The chemical problem at this site is that greasy side chains from a helix and neighbouring strands lie beside charged, polar loops. A binder has to cover the former without stripping water from the latter and leaving them unpaired. The target here was a DUF493 domain-containing protein from Ignavibacteria, and the binder was a nanobody. All structures and changes in binding described here were predicted, not measured.

Target: MILGENEKRPQIEYPCEWSYRIIGDDIKKMVEAVEDAVKDLQYDLQASNISDKGNYFSISLKVFVENEVIRDIIYEKIKSHKNVKMVF

Starting nanobody: QVQLVESGGGLVQAGGSLRLSCAASGYISSIKIIGWFRQAPGKEREGVAAMVESLGMTLYADSVKGRFTISRDKGKNTVYLQMDSLKPEDTATYYCAASDGYGWGEEFLQWGQGTQVTVSS

The predicted pose of the binder on its target:
Amino acid sequence: MILGENEKRPQIEYPCEWSYRIIGDDIKKMVEAVEDAVKDLQYDLQASNISDKGNYFSISLKVFVENEVIRDIIYEKIKSHKNVKMVF
Amino acid sequence: QVQLVESGGGLVQAGGSLRLSCAASGYISSIKIIGWFRQAPGKEREGVAAMVESLGMTLYADSVKGRFTISRDKGKNTVYLQMDSLKPEDTATYYCAASDGYGWGEEFLQWGQGTQVTVSS
């Protein structure tokens, strides 16, 4: 019996624009974390939302990434910051 | 220490508009974030809009995006909330609040007295 590889991943063509949503509790530190992660890249950073209780901020990042490795490095750099609670 | 005074609340029909004002005085150089919260009867207080002046950023709750606009009059230390396309769900007491930091910890927030907004059907 052959257990098939029946799952396909969509192929992403690089370079491309990739989007992140960053949630955290200190808007200045969150912006600094993003700018440090993407400082040499073409990006757009927009304020997005206040959480229901106002305890968290959400910001949206769009960035052109050369490949999946760079995309994942950006994710990990932003996520590692203490004032960043979630990255999508 | 800052003082925040809201004005501009009132009764309006659904679909109407109001403009709230928040006049800030005192040690206003300490303000990092200034924003609007609201509280409807029987509900928890919720964030509506905020302005982070040093970063040039404005932020909104999803429920008001596209209908409400926060702005300021640079020369008068006044922050505005323009509320358009008002719905009965927007009925609440609206509070101006300021933080001397870049987060919303309770201990750092200064609050105004609130102004009532009532939207009738």

Numbering runs sequentially along each chain, not by an antibody scheme. Target residues are labelled as such; all others belong to the nanobody. Each round applied swaps to the template, meaning the best design up to that point, and was judged against it.

## Round 1: CDR2

L55A/L59P replaced two leucines: L55 rested on target I27, and L59 on target A47, N49, I50 and F57. Under these swaps, predicted affinity fell sharply. No reliable binding pose emerged. Both swaps removed hydrophobic surface, and proline may also have distorted the backbone beside Y60, which hydrogen-bonded to the main chain of target I50.

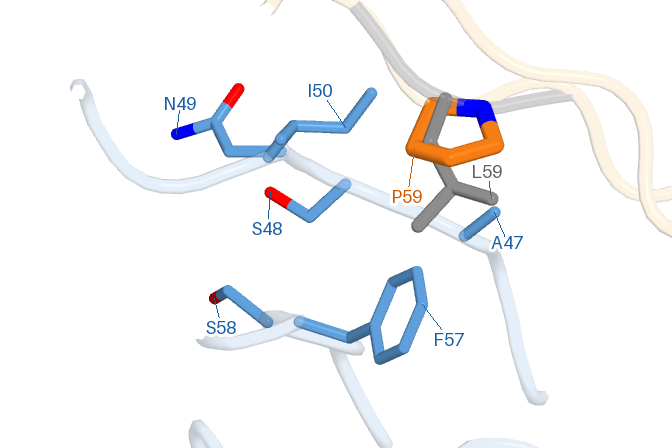
L59P overlaid on the template pose near target A47, N49, I50 and F57, with the old side chain gray, the new one orange and the target blue. These views use one predicted model apiece and draw its polar contacts as dashes; the description keeps to bonds found in a majority of the models.

## Round 2: CDR2 and CDR3

L59H/Y102D/W104F changed L59 and two aromatics. Y102 lay against target I27 and K28, with a backbone hydrogen bond to the former, while W104 covered target G54 and F57. The computed call was much weaker binding, with no trustworthy pose. Putting polar groups on greasy surface plausibly hurt, but the three effects could not be separated.

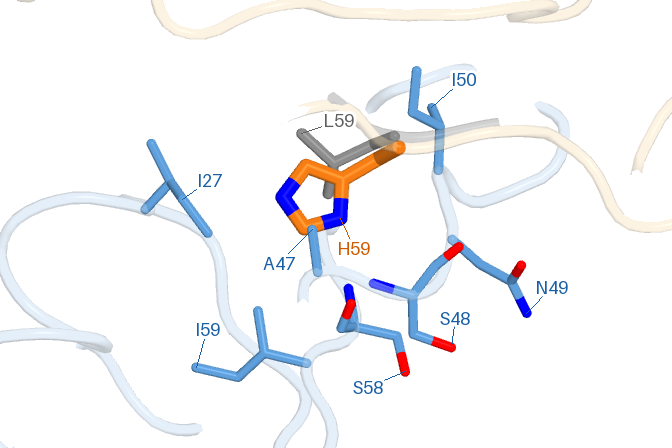
L59H overlaid on the template pose near target A47, N49 and I50.

## Round 3: CDR2

M57F/T58L altered a methionine lying on target I27, V31 and A47, and a threonine that grazed target A47. The pair improved predicted affinity and became the template. F57 kept the methionine's partners, while L58 remained peripheral. A rigid ring may have filled this hydrophobic patch better than a flexible chain, though neither swap was tested alone.

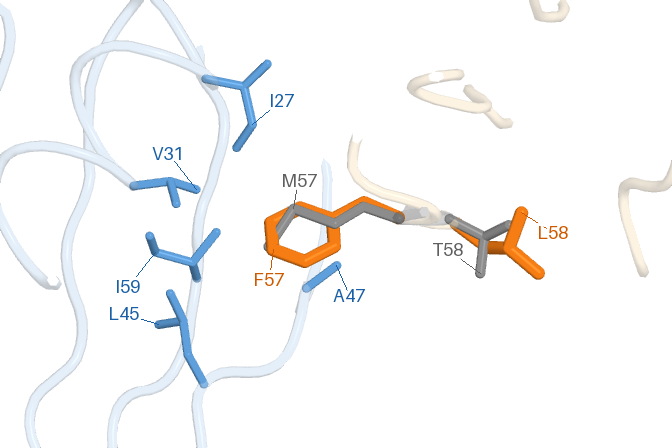
M57F/T58L with target I27, V31, L45, A47 and I59.

## Round 4: CDR1 and CDR2

I33W/L59N changed two residues that both leaned on target F57. Far weaker binding was computed, and the complex could not be placed with confidence. Tryptophan may have crowded the target's ring, while asparagine offered an amide where leucine had supplied hydrocarbon.

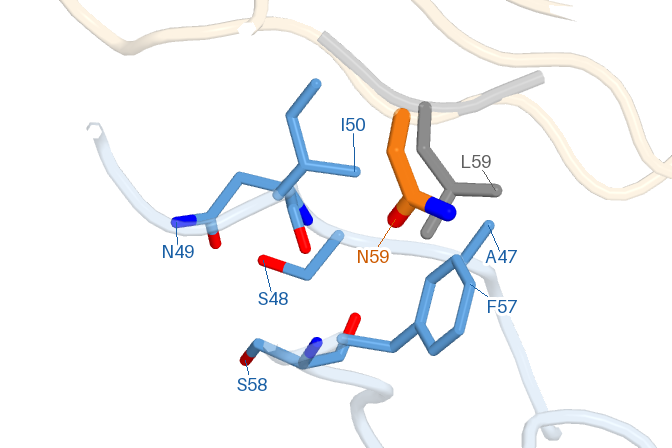
L59N overlaid on the template pose near target A47, N49, I50 and F57.

## Round 5: CDR2

L55I/L58S modified the leucine on target I27 and the one at the fringe of target A47. With these swaps, modelled affinity dropped steeply, leaving no dependable pose. Such modest contacts did not readily explain so large a loss, although isoleucine's branching near the backbone could have disturbed the loop.

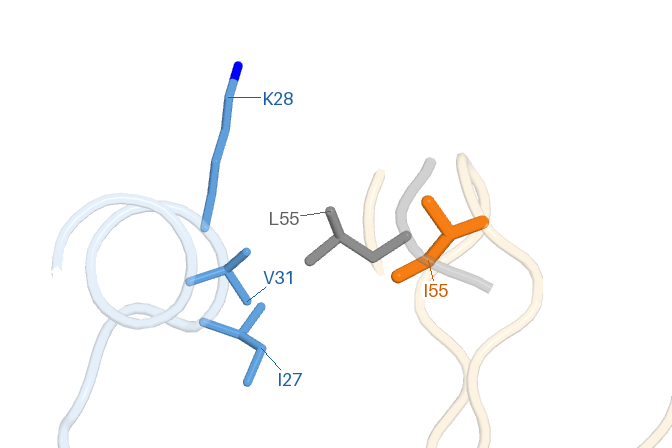
L55I overlaid on the template pose near target I27, K28 and V31.

## Round 6: CDR2 and CDR3

L55I/Y102R changed two residues that shared target I27, with Y102 also touching target K28. The prediction was that binding was far down, and the pose was uncertain. Arginine may have been repelled by that lysine, but L55I had also appeared in the previous loss and remained a suspect.

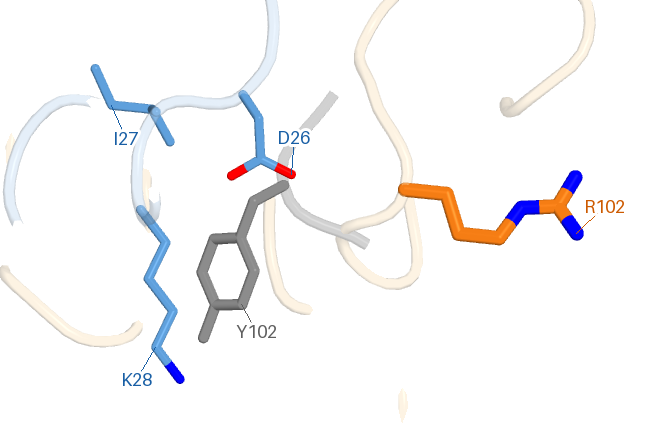
Y102R overlaid on the template pose near target D26, I27 and K28.

## Round 7: CDR2

L55W/L58W enlarged the leucines beside target I27 and A47, respectively. This greatly weakened predicted affinity, and no convincing complex formed in the model. Two indoles may have been too much for the loop to accommodate; extra hydrophobic area helps only where it fits.

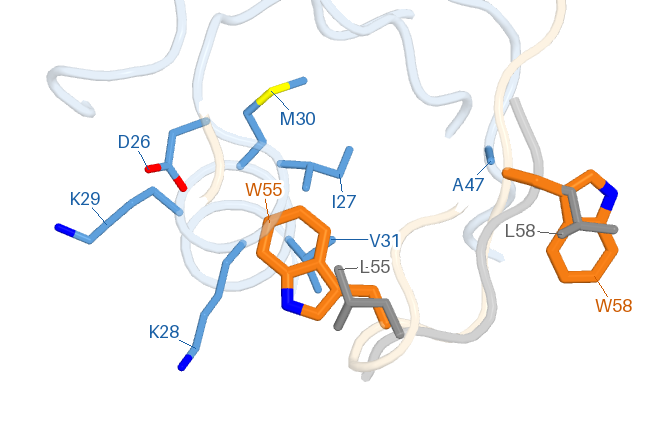
L55W/L58W overlaid on the template pose near target I27, K28, V31 and A47.

## Round 8: CDR3

D100L/W104F/G105P changed an aspartate with no steady target contact, the tryptophan on target G54 and F57, and a glycine brushing target G54 and N55. Computed binding was much weaker, without a reliable pose. Glycine allows backbone angles that proline forbids, so a reshaped CDR3 was one possible cause.

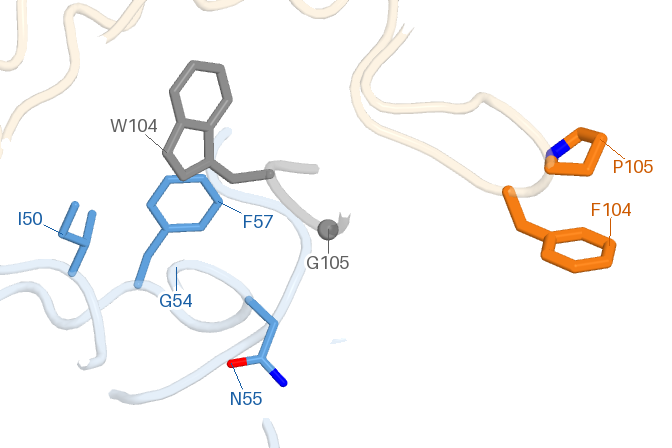
W104F/G105P overlaid on the template pose near target I50, G54, N55 and F57.

## Round 9: CDR2 and CDR3

L55Y/W104F/E106Q changed the leucine on target I27, the tryptophan on target G54 and F57, and a glutamate without a lasting contact. Under this set, predicted affinity rose, and all three were carried forward.

Y55 spanned target I27, K28 and V31, F104 settled on target I50 and F57, and Q106 just reached target D26. Elsewhere, the nanobody's F57 gained target I59, while L59 let go of target I50. Broader helix coverage and less negative charge near an aspartate could both have helped. W104F had featured in two losses, which now seemed more likely to reflect its companion swaps.

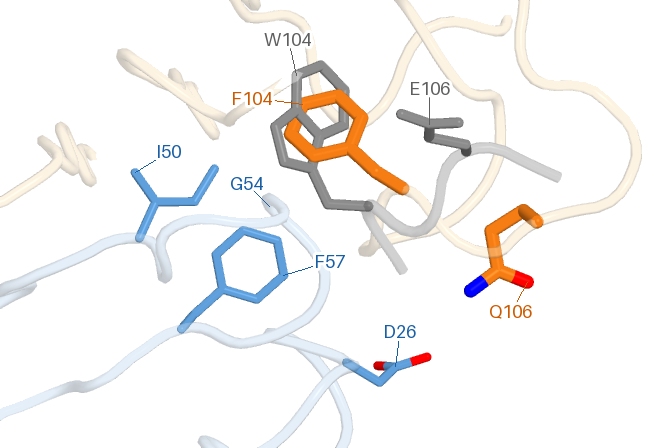
W104F/E106Q with target D26, I50, G54 and F57.

## Round 10: CDR1 and CDR3

S29D/G101T changed two residues with no steady hold on the target. The computed verdict was a large drop in binding. Neither new side chain made a steady contact, yet Y55 lost target I27 and the nanobody's F57 lost target I59. The effect was presumably indirect, perhaps from restricting the backbone next to Y102.

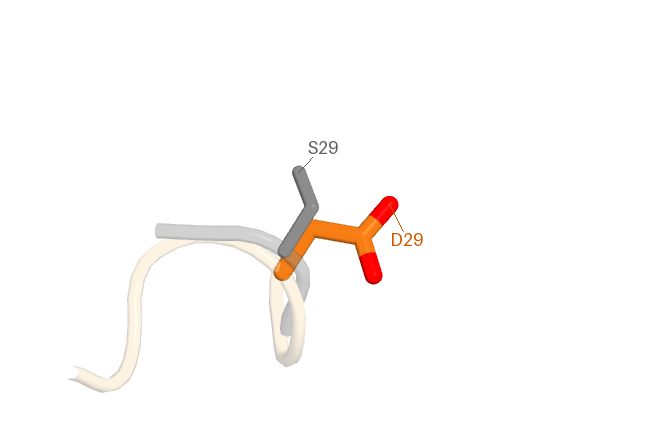
S29D, with no target residue close enough to draw.

## Round 11: CDR3

G103T/F108K replaced a glycine that skimmed target D25 and F57 and a phenylalanine with no regular partner on the target. The pair raised predicted affinity and became the template. T103 sat against target D26, and Q106 gained a hydrogen bond to the backbone of target K53, although Y55 lost target I27. Threonine, small and polar, may have suited this acidic rim. K108 made no steady contact, but an indirect contribution remained possible.

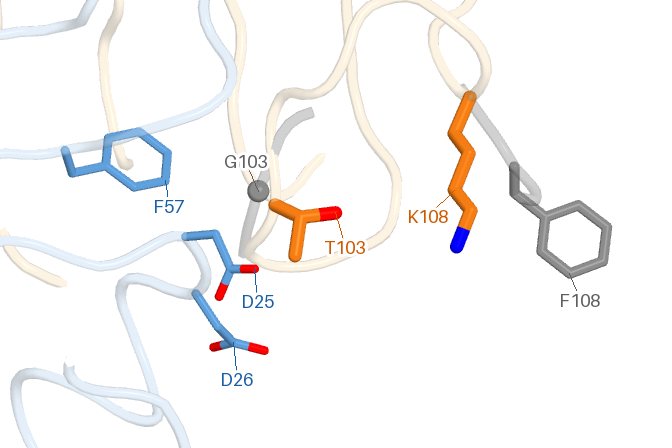
G103T/F108K with target D25, D26 and F57.

## Round 12: CDR1 and CDR2

S29D/E53P involved two positions lacking steady target contacts. Computed binding was essentially unaltered, so the template stayed. Neither replacement engaged the target. The apparent tolerance of S29D pointed toward G101T as the problem in round 10, though the template and accompanying swap differed.

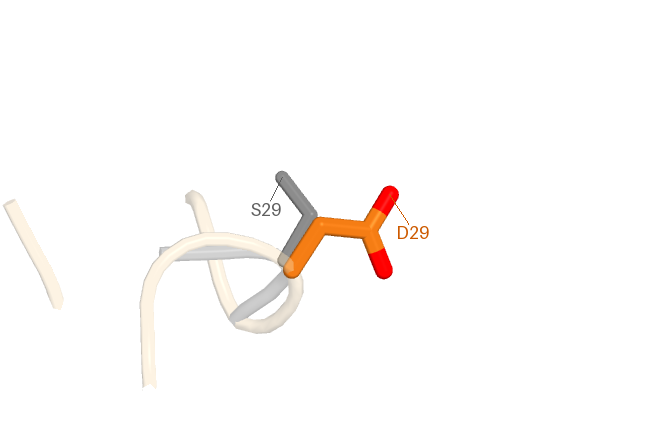
S29D, with no target residue within drawing range.

## Round 13: CDR2

Y55L/F57L removed two rings: Y55 touched target K28 and V31, and F57 by now covered target I27, V31, L45 and A47. With the two leucines, predicted affinity fell a long way. L55 touched target I27 and K28, while L57 kept only target I27. Leucine apparently lacked the reach to cover target V31 or bridge from the helix to the strand.

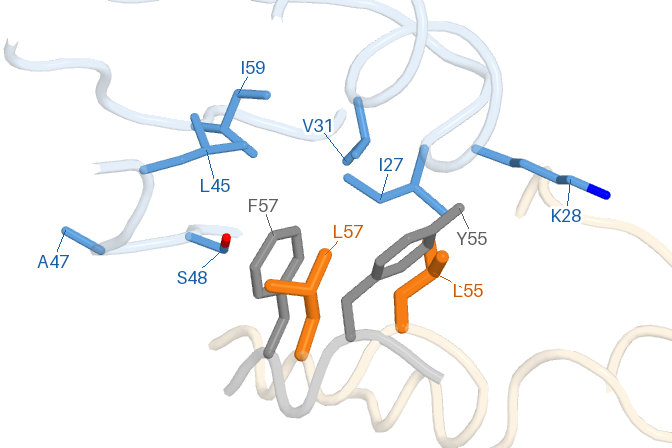
Y55L/F57L with target I27, K28, V31, L45 and A47.

## Round 14: CDR1 and CDR2

I33L/V52D changed the isoleucine on target F57 and the valine on target I27. The modelled result was far poorer binding and no credible pose. Burying a carboxylate against isoleucine is costly, making V52D the likelier cause, though I33L was not cleared.

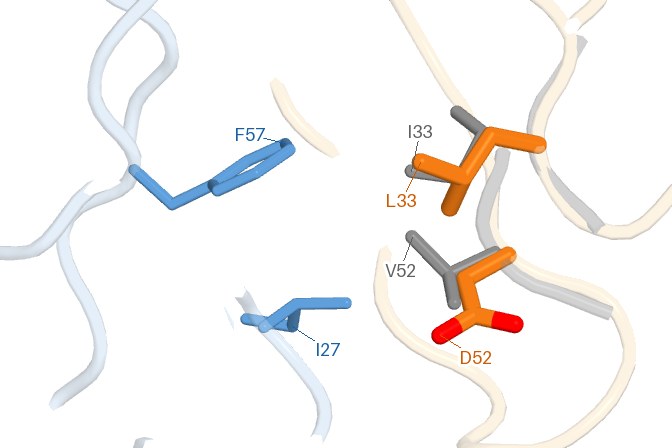
I33L/V52D overlaid on the template pose near target I27 and F57.

## Round 15: CDR2 and CDR3

L58F/Y102N/F104R altered L58, at the edge of target A47 and S48; Y102, on target I27 and K28; and F104, on target I50 and F57. The set severely weakened predicted affinity, and the pose could not be trusted. Trading both CDR3 rings for polar groups probably left those hydrophobic surfaces poorly covered.

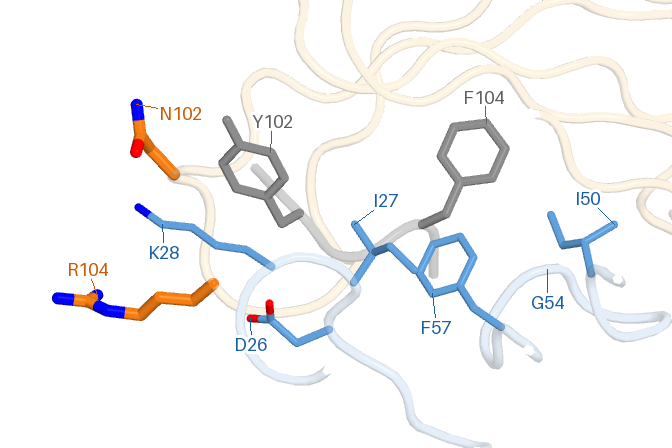
Y102N/F104R overlaid on the template pose near target I27, K28, I50 and F57.

## Round 16: CDR2 and CDR3

Y55N/Y102N/F104L replaced the same CDR3 rings and the tyrosine on target K28 and V31. Much weaker binding was computed, again without a settled pose. Position 104 stayed hydrophobic, but two short amides were probably poor substitutes for the tyrosines along the target helix.

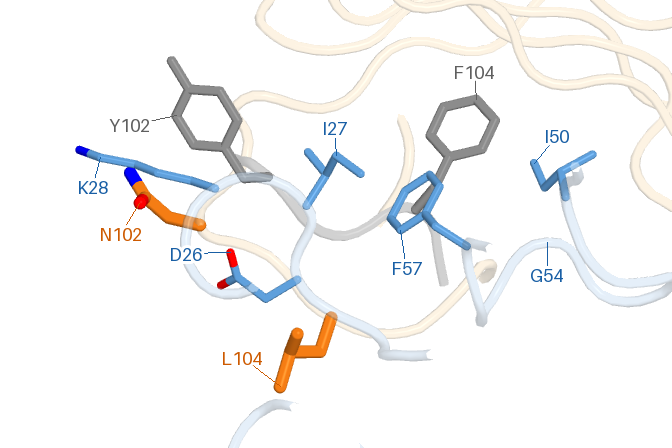
Y102N/F104L overlaid on the template pose near target I27, K28, I50 and F57.

## Round 17: CDR2 and CDR3

A50L/Y102D changed an alanine in slight contact with target I50 and the tyrosine on target I27 and K28. Under these swaps, predicted affinity dropped heavily, and no firm pose was found. Any attraction between aspartate and target K28 apparently failed to offset the lost ring, crowding by leucine, or both.

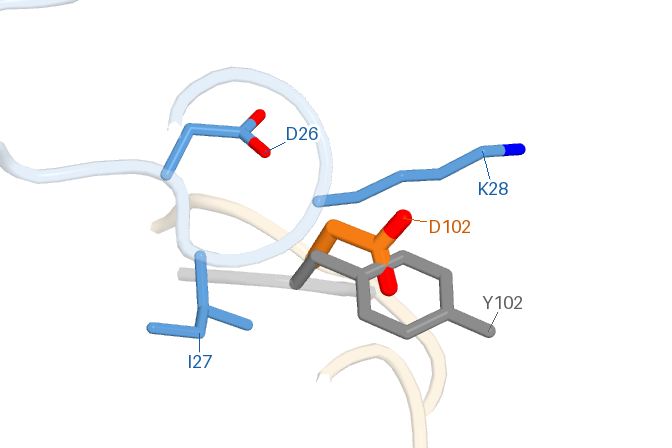
Y102D overlaid on the template pose near target D26, I27 and K28.

## What the predictions favor

The best design came from round 11 and combined L55Y/M57F/T58L/G103T/W104F/E106Q/F108K. It had a confidently modelled interface and was predicted to bind far better than the starting nanobody.

Final nanobody: QVQLVESGGGLVQAGGSLRLSCAASGYISSIKIIGWFRQAPGKEREGVAAMVESYGFLLYADSVKGRFTISRDKGKNTVYLQMDSLKPEDTATYYCAASDGYTFGQEKLQWGQGTQVTVSS

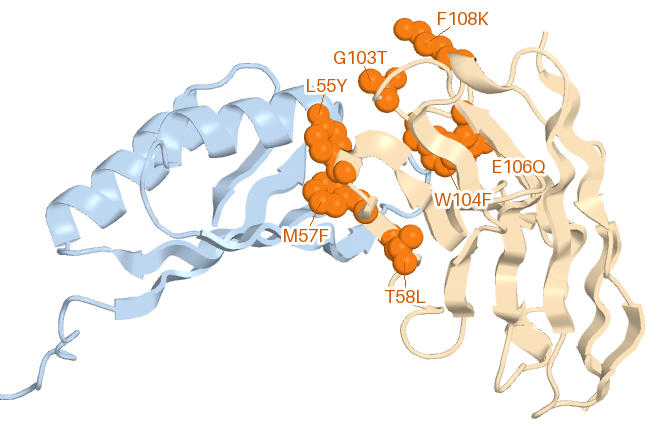
The final complex, with the target pale blue, the nanobody pale orange and side chains that differ from the start as orange spheres.

The predictions favored hydrophobic coverage of two neighbouring patches. On the helix side, aromatic Y55, F57 and Y102, together with V52, covered target I27, K28 and V31, and the phenylalanine extended to target L45 and A47. On the strand side, nonpolar I33, L59 and F104 surrounded target F57.

Around the rim, the models favored polar partners, with T103 beside target D26 and Q106 bonded to the backbone of target K53. The framework contacts were never varied: G47 and Y60 paired with the backbone of target D52 and I50, D62 and K65 bonded to target N49, and E44 formed a salt bridge with target K53.

The predictions argued against polar or charged replacements at 52, 59, 102 and 104, against shrinking the rings at 55 and 57 together, and against indiscriminate bulk or disturbing the glycines at 101 and 105. Because every round combined swaps, these preferences for individual positions remained inferences.